# Fitting a nanobody to a phage tail assembly chaperone

The site on this phage tail assembly chaperone protein (E, or 41 or 14) from Roseovarius poses two chemical problems at once. One helix displays a largely nonpolar face, while the helix and loop beside it mix acidic side chains with methionine and arginine. A binder has to cover the greasy surface without burying the nearby polar groups unpaired.

Target sequence, possibly one domain of the protein: MFKIDQTPTFTHRVEIKVPANGGHELQDMQVTFRVLPDEEIEAFDMRTSRGEREFLAAAVVGFDDVEDEKGVALPYSHALRDRLIGLAYVRVAMINAYYAALMGKRVKN

Starting nanobody: QVQLQESGGGLVQAGGSLRLSCAASGNTSSLILMGWYRQAPGKEREFVAAILWTGGTFYADSVKGRFTISRDNAKNTVYLQMNSLKPEDTAVYYCASVFRGYWGQGTQVTVSS

Co-folded model of the target and the binder:
């Protein structure tokens, strides 16, 4: 079996529609993704939130421009990643950005 | 194996509308990003629109504002509503599983001036 030892990564702006009174506030962050091979993607049931979280746990390898409520920078960690992808509005934004980057276009939804 | 079948093509006058459908069958659980491509005679196949299962959409600049992609996940069907059609939209339109290599047979859209 041939194994490819290199996995491409890319960083892309993720625009998040954060729920707020009467609508949404737009916030953004920078997320570094690795490009998942088809075999990994096929293992996730992307019709469920568990599958979406598993996909993002595998794909997200870094992020930047994340702060706590007082504006203090929060560095990447697996624990912080898992907290963020547990939020549906963050998860949808990350998925959209991942595929926007692969399509070579900015997120437009 | 996934099979994709387009329908809804035809002849229409400029300014008119058509709605294309793409029904997916087989092992559809991994159809994450579905889309439409088109190929006019003598031209390369080009991207038209795509939609994620989450509802996120992507459009080529040439169709933005005129075409709308949608999907019904329960029916495994993707739609392309094409409004304000122009003669340059004349092409064979293909449904595809973007990045997964599944393609439909194509449906002809002809827009007369």
């Amino acid at each position: 079996m041939f194994k490819i030892d290199q996995t491409p990564t890319f960083t892309h702006r993720v625009e998040i529609k954060v729920p707020a009174n009467g609508g949404h506030e737009l916030q953004d962050m920078q997320v570094t993704f690795r490009v998942l091979p088809d075999e990994e993607i096929e293992a996730f049931d992307m019709r469920t939130s568990r599958g979406e979280r598993e996909f993002l746990a595998a794909a997200v390898v870094g992020f930047d421009d994340v702060e706590d409520e007082k504006g203090v920078a929060l560095p990447y960690s697996h624990a912080l990643r898992d907290r963020l992808i547990g939020l549906a509005y963050v998860r949808v934004a990350m998925i959209n950005a991942y595929y926007a980057a692969l399509m070579g276009k900015r997120v437009k939804n | 194996q996934v099979q994709l079948q387009e329908s809804g093509g035809g002849l229409v006058q400029a300014g008119g509308s058509l709605r294309l459908s793409c029904a997916a069958s087989g092992n559809t659980s991994s159809l994450i990003l579905m889309g439409w491509y088109r190929q006019a005679p003598g031209k390369e196949r080009e991207f038209v629109a795509a939609i994620l299962w989450t509802g996120g959409t992507f459009y080529a600049d040439s169709v933005k504002g005129r075409f709308t992609i949608s999907r019904d996940n329960a029916k495994n069907t993707v739609y392309l509503q094409m409004n304000s059609l122009k003669p340059e939209d004349t092409a064979v339109y293909y449904c595809a599983s973007v990045f997964r290599g599944y393609w439909g047979q194509g449906t002809q859209v002809t827009v007369s001036s």

The structures and binding changes described here were all computed, not measured. Residues are numbered sequentially along each chain, without an antibody numbering scheme.

In the starting model, CDR2 and CDR3 lay along the target helix running from Ile95 to Met103. CDR1 reached the target's Met46 and Arg47, and binder Arg100 formed a salt bridge with target Glu42. Each trial introduced mutations into the baseline, meaning the best design up to that point.

## Trial 1: L52W/G56V/F99N

With L52W/G56V/F99N, predicted binding was greatly reduced. The complex could not be modelled with confidence, so there were no new contacts to interpret. Binder Leu52 in CDR2 and Phe99 in CDR3 had both rested against target Tyr99, while Gly56 had grazed target Asn96. Enlarging the first and making the second polar may have disrupted that nonpolar patch. The starting design remained the baseline.

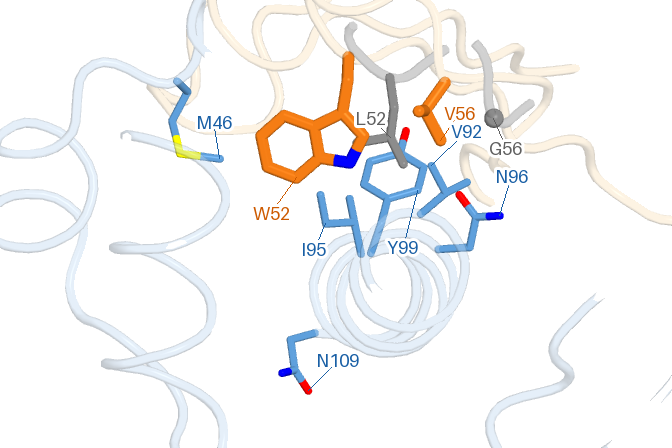
L52W and G56V near target Ile95, Asn96 and Tyr99, with old side chains in gray, new ones in orange and target residues in blue. The close-ups each come from a single predicted structure, whose polar contacts are dashed; some don't hold up in repeat predictions, and the text doesn't count them.

## Trial 2: A50V/Y59Q/F99Y

The A50V/Y59Q/F99Y variant was expected to be a weaker binder and was set aside. In CDR2, Val50 made fuller contact with target Met103 than alanine had, and position 59 stayed clear of the target. The new CDR3 tyrosine kept target Leu102 and Met103 and reached Arg106, but both it and binder Ile32 lost touch with target Tyr99. Uncovering that ring may have outweighed the gains.

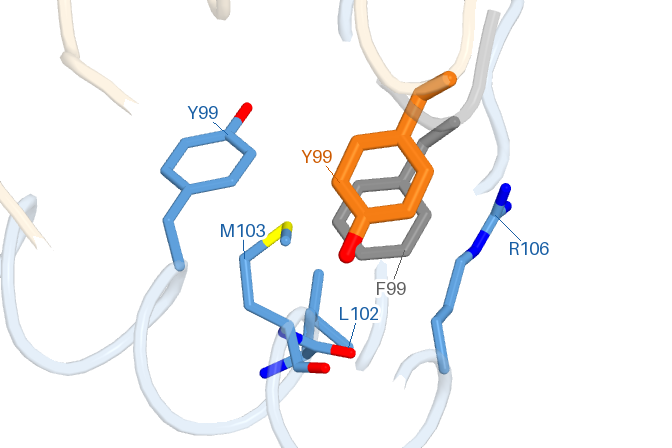
F99Y beside target Tyr99, Leu102, Met103 and Arg106.

## Trial 3: G56L/F99L

G56L/F99L was predicted to bind far better and became the baseline. Binder Leu56 supplied a side chain where glycine had none, leaning against target Asn96 as binder Leu52 withdrew from it. Leu99 retained only target Tyr99 among the phenylalanine's three partners. Better coverage by CDR2 or an easier fit for CDR3 could have been responsible, but the two mutations were not tested separately.

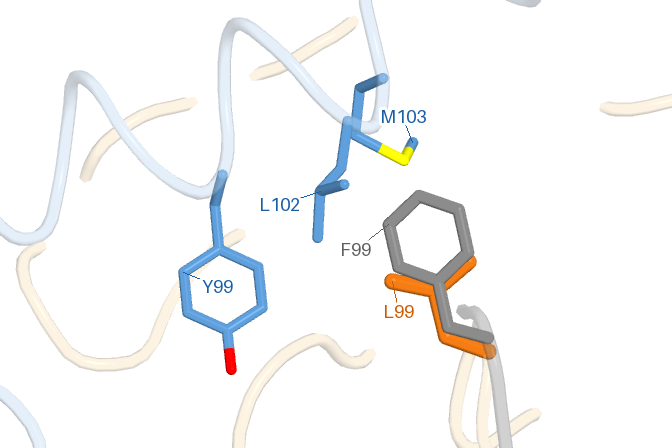
F99L with target Tyr99, Leu102 and Met103.

## Trial 4: S29R

S29R left predicted binding essentially unchanged. Ser29 in CDR1 had made a main-chain hydrogen bond with target Met46. Arginine instead bonded to the backbone of target Ala43 and lay against Asp45. This looked like an even exchange, and the baseline kept its serine.

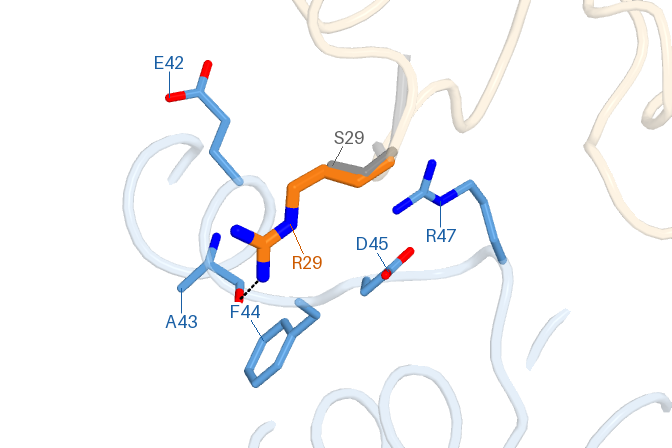
S29R alongside the target segment from Glu42 to Asp45 and Arg47.

## Trial 5: Y59I

Predicted binding was also about the same with Y59I, which was not retained. The CDR2 tyrosine had only brushed target Lys108, and isoleucine only brushed Val107. This position apparently sat too far toward the rim to matter much.

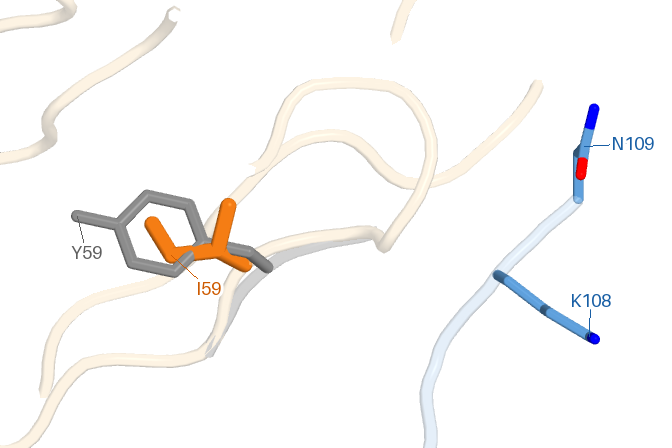
Y59I near target Lys108 and Asn109.

## Trial 6: S29R/S30R

The double mutation S29R/S30R made no appreciable difference to predicted binding. Binder Ser30 had been at the edge of target Glu42 and Phe44, whereas Arg30 formed a salt bridge with Glu42. Arg29 again met target Ala43 and Asp45, but also approached the positive charge of Arg47. Repulsion, or the cost of stripping water from charged groups, may have cancelled the new ion pair. The baseline stood.

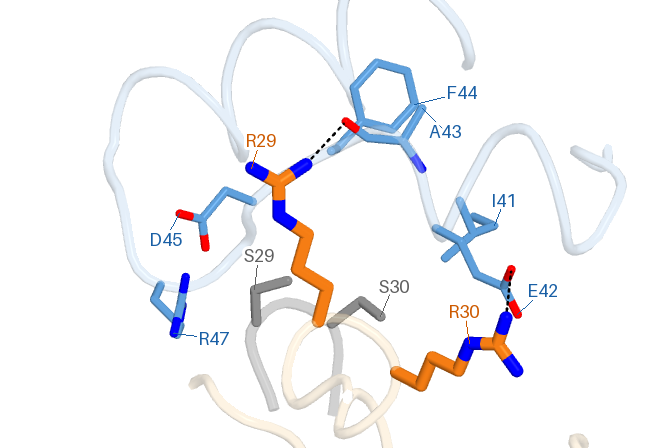
S29R and S30R with target Glu42, Ala43, Asp45 and Arg47.

## Trial 7: I32F/L56W

I32F/L56W was predicted to bind much worse and was discarded. Phe32 in CDR1 added target Ile41 to the isoleucine's contacts with Met46 and Tyr99. Trp56 added target Ala100 to Asn96, and binder Leu52 regained Asn96. These gains did not explain the result, although two large, rigid rings may have been hard to accommodate.

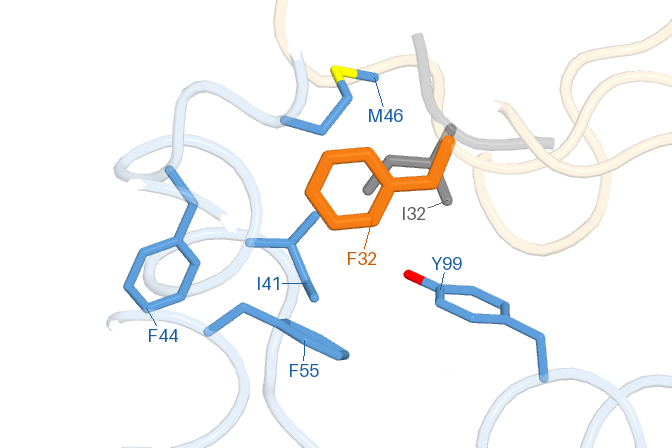
I32F among target Ile41, Phe44, Met46 and Tyr99.

## Trial 8: L33V/V98Y/R100I

Predicted binding was far weaker with L33V/V98Y/R100I, so the baseline was kept. Val33 in CDR1 and Tyr98 in CDR3 still met target Met103, and Val33 also touched target Tyr99, but framework Phe47 lost its contact with Met103. Ile100 could not replace the arginine's salt bridge to target Glu42. Either the lost charge or the rearrangement around the methionine could have been costly.

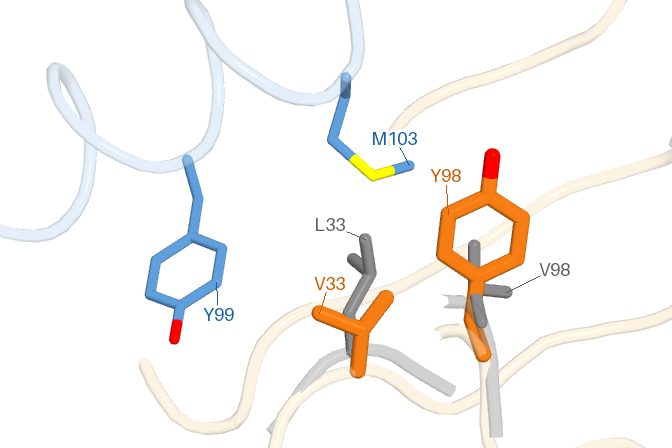
V98Y and L33V around target Tyr99 and Met103.

## Trial 9: T54R

T54R alone sharply reduced predicted binding and was rejected. Thr54 in CDR2 had fitted against target Val92 and Ile95 while hydrogen bonding to Asn96. Arginine traded these contacts for a salt bridge with target Glu52, close to the positive Arg91. Neighboring binder Trp53 shifted toward target Arg47 and lost its hydrogen bonds to Glu52 and the Met46 backbone. A few contacts formed elsewhere, but they apparently could not replace the snug threonine and tryptophan pair.

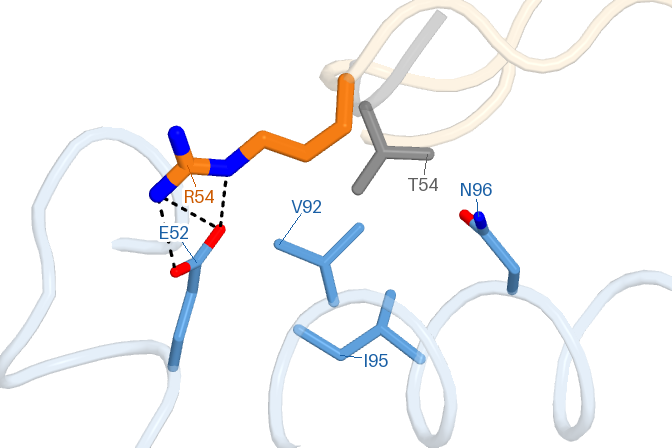
T54R with target Glu52, Val92, Ile95 and Asn96.

## Trial 10: S29Y/L56R/Y59N

S29Y/L56R/Y59N gave weaker predicted binding and was not carried forward. Binder Tyr29 left target Met46 to hydrogen bond with Asp38 and lie against Ile41 and Glu42. Arg56 still touched target Asn96, and Asn59 made no lasting contact. The nanobody settled in a different position, with Thr28 reaching target Met46 and Arg100 no longer resting against Glu42, so the loss could not be assigned to one mutation.

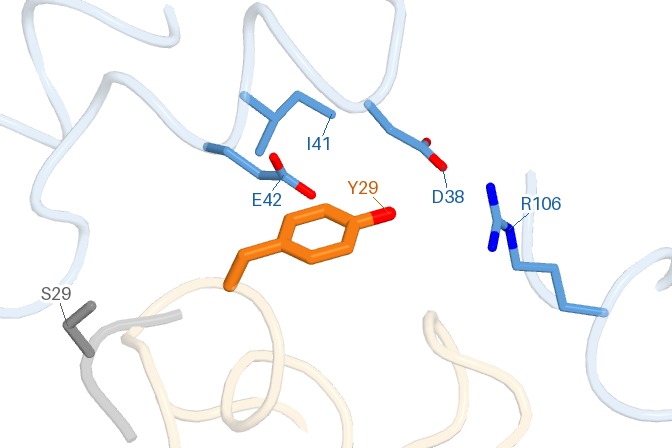
S29Y near target Asp38, Ile41 and Glu42, with the old binder superposed on the new pose.

## Trial 11: T28I/S29R/S30R

With T28I/S29R/S30R, predicted binding improved, and this design became the baseline. Ile28 in CDR1 lay against target Arg47, which threonine had only skimmed. Arg29 hydrogen bonded to the backbone of target Glu42 and Ala43. Arg30 formed a salt bridge with Glu42, while binder Arg100 eased away from that residue but kept its ion pair.

The two arginines had been neutral in trial 6, so T28I made the difference in this background. Its nonpolar side chain probably suited the hydrocarbon stem of target Arg47.

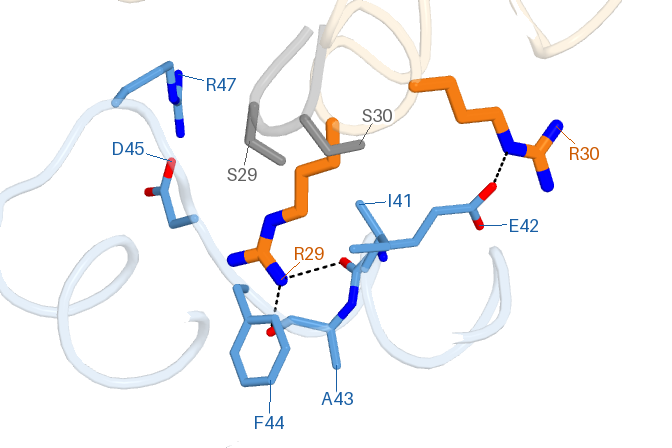
S29R and S30R beside target Glu42, Ala43, Phe44, Asp45 and Arg47.

## Trial 12: L99Y

The L99Y variant was expected to be a weaker binder, so leucine stayed. In this baseline, binder Leu99 touched target Tyr99, Leu102 and Met103. Tyrosine kept the first and reached Arg106, but lost the other two. Binder Val98 also came away from target Met103, and Arg29 lost a backbone hydrogen bond. Together with trial 2, this suggested that a bulky ring with a hydroxyl fitted here less well than leucine.

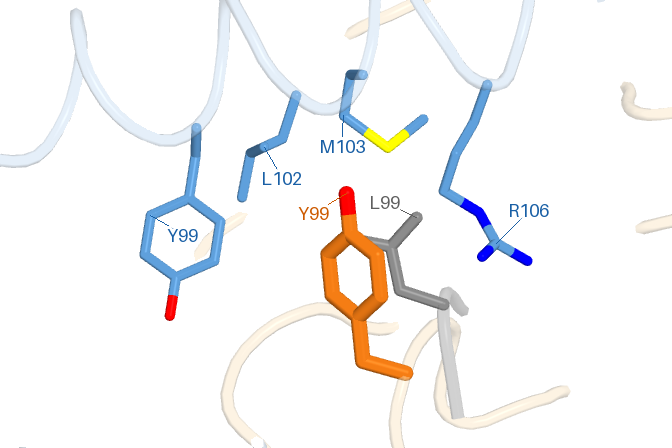
L99Y next to target Tyr99, Leu102, Met103 and Arg106.

## Trial 13: R29W/I32Q/L99M

R29W/I32Q/L99M was predicted to bind about as well as the baseline and did not replace it. Trp29 gave up the arginine's hydrogen bonds but spread along the target loop from Phe44 to Arg47. Gln32 lost target Met46 and hydrogen bonded to Tyr99, while binder Met99 kept target Tyr99 and Leu102. Binder Ile28 lost its contact and Arg30 its salt bridge. Broader loop coverage may have balanced these losses.

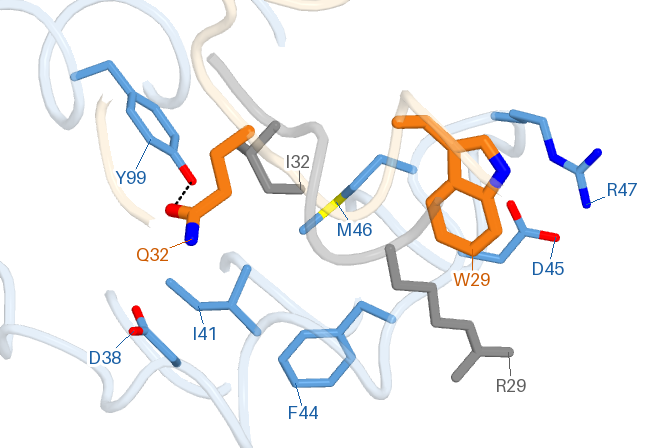
R29W and I32Q with target Ile41, Phe44 to Arg47 and Tyr99, with the old binder superposed on the new pose.

## Trial 14: F58R/L99Q/R100V

F58R/L99Q/R100V reduced predicted binding severely and was dropped. Arg58 in CDR2 slid from target Ala100 toward Gly104, and Gln99 hardly engaged the surface that leucine had covered. Val100 lost the arginine's salt bridges to target Asp38 and Glu42. Binder Phe47 and Val98 also released target Met103. The chemistry seemed mismatched on both sides, with polar groups facing the nonpolar helix and a hydrocarbon facing the acids.

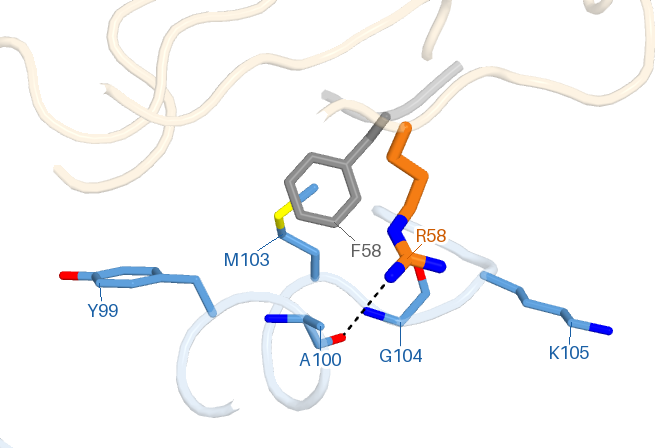
F58R near target Ala100, Met103 and Gly104.

## Trial 15: V98G

Predicted binding was much weaker with V98G, and valine was retained. Glycine had no side chain to rest on target Met103. The change also spread, as binder Leu99 lost target Leu102, Ile32 lost Ile41, and Thr54 moved from Ile95 to Val92. The valine probably both covered the methionine and helped to hold the short CDR3 in shape.

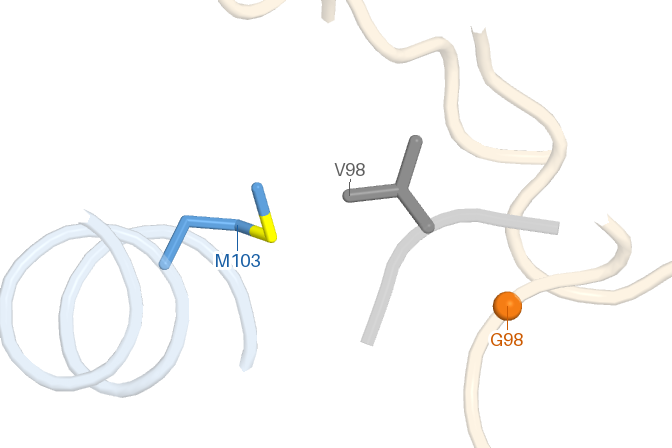
V98G opposite target Met103.

## Trial 16: I32L

I32L was predicted to bind better and became the baseline. Binder Ile32 had touched target Ile41, Met46 and Tyr99, whereas leucine kept only Met46. Binder Leu99 lost target Met103, but framework Tyr37 gained a hydrogen bond to target Arg106. The local contacts did not explain the gain. Moving the side-chain branch away from the backbone may have let the nanobody sit more comfortably.

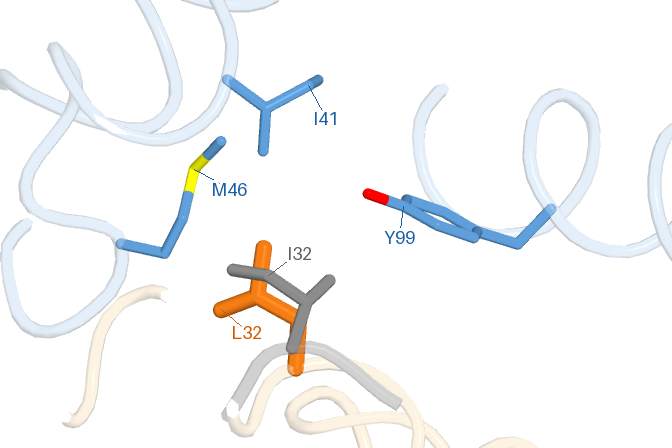
I32L beside target Ile41, Met46 and Tyr99.

## Trial 17: F58Y

F58Y weakened predicted binding, and phenylalanine stayed. The binder's tyrosine preserved the contacts with target Ala100 and Met103 and added a hydrogen bond to the Ala100 backbone. However, the bond between binder Tyr37 and target Arg106 disappeared. Accommodating the hydroxyl may have cost more than its new bond returned.

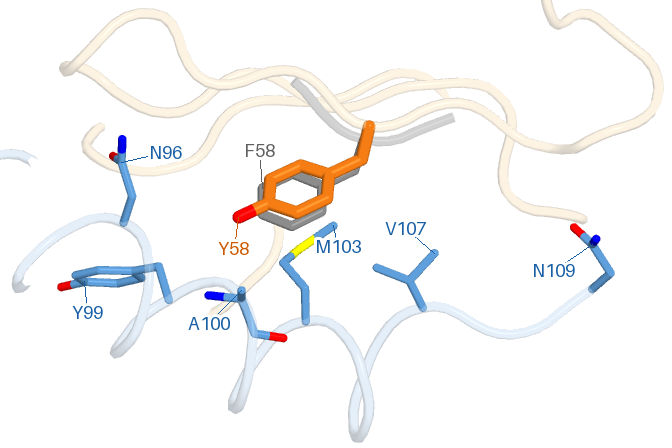
F58Y with target Tyr99, Ala100, Met103 and Val107.

## Trial 18: R29G/R30Q

R29G/R30Q was predicted to bind worse and was not adopted. Gly29 made no persistent contact, and Gln30 exchanged the salt bridge with target Glu42 for hydrogen bonds to the backbone of Phe44 and Met46. The nanobody moved, separating its Ile28, Tyr37 and Val98 from target Arg47, Arg106 and Met103, respectively. Although the arginines had added little in trial 6, they may have helped to position Ile28 here.

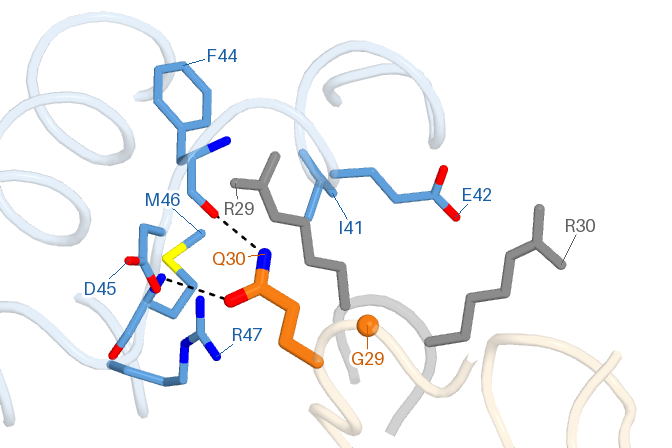
R30Q and R29G along the target from Glu42 to Arg47, with the old binder superposed on the new pose.

## The resulting design

The best design came from trial 16 and carried T28I/S29R/S30R/I32L/G56L/F99L. Its interface was modelled with confidence, and its predicted binding was far stronger than that of the starting nanobody.

Final sequence: QVQLQESGGGLVQAGGSLRLSCAASGNIRRLLLMGWYRQAPGKEREFVAAILWTGLTFYADSVKGRFTISRDNAKNTVYLQMNSLKPEDTAVYYCASVLRGYWGQGTQVTVSS

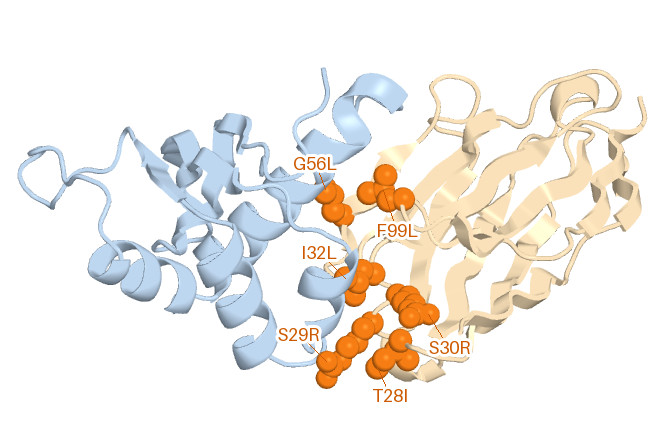
The whole final complex, with the target in pale blue, the binder in pale orange and side chains that differ from the start as orange spheres.

## What this target wants from a binder

The predictions favored nonpolar coverage of the target helix around Tyr99 and Met103, supplied by binder Leu33, Phe47, Leu52, Phe58, Val98 and Leu99. Single mutations supported valine over glycine at binder position 98, and leucine at 99 and phenylalanine at 58 over tyrosine. In CDR2, the favored arrangement had compact Thr54 and Leu56 at target Asn96, with Trp53 hydrogen bonded to target Glu52 and the Met46 backbone.

On the other side of the site, the models favored binder Leu32 against target Met46 and Ile28 against Arg47, supported by long side chains at binder positions 29 and 30. Binder Arg100 paired with target Asp38 and Glu42. Both variants that replaced it were predicted to bind far worse, though each carried other mutations.

The predictions argued against arginine at binder position 54 and, less directly, against polar amides at 99 or large rings at 32 and 56 together. An extra salt bridge or hydrogen bond was no guarantee of stronger predicted binding, particularly when it disturbed neighbors that already fitted.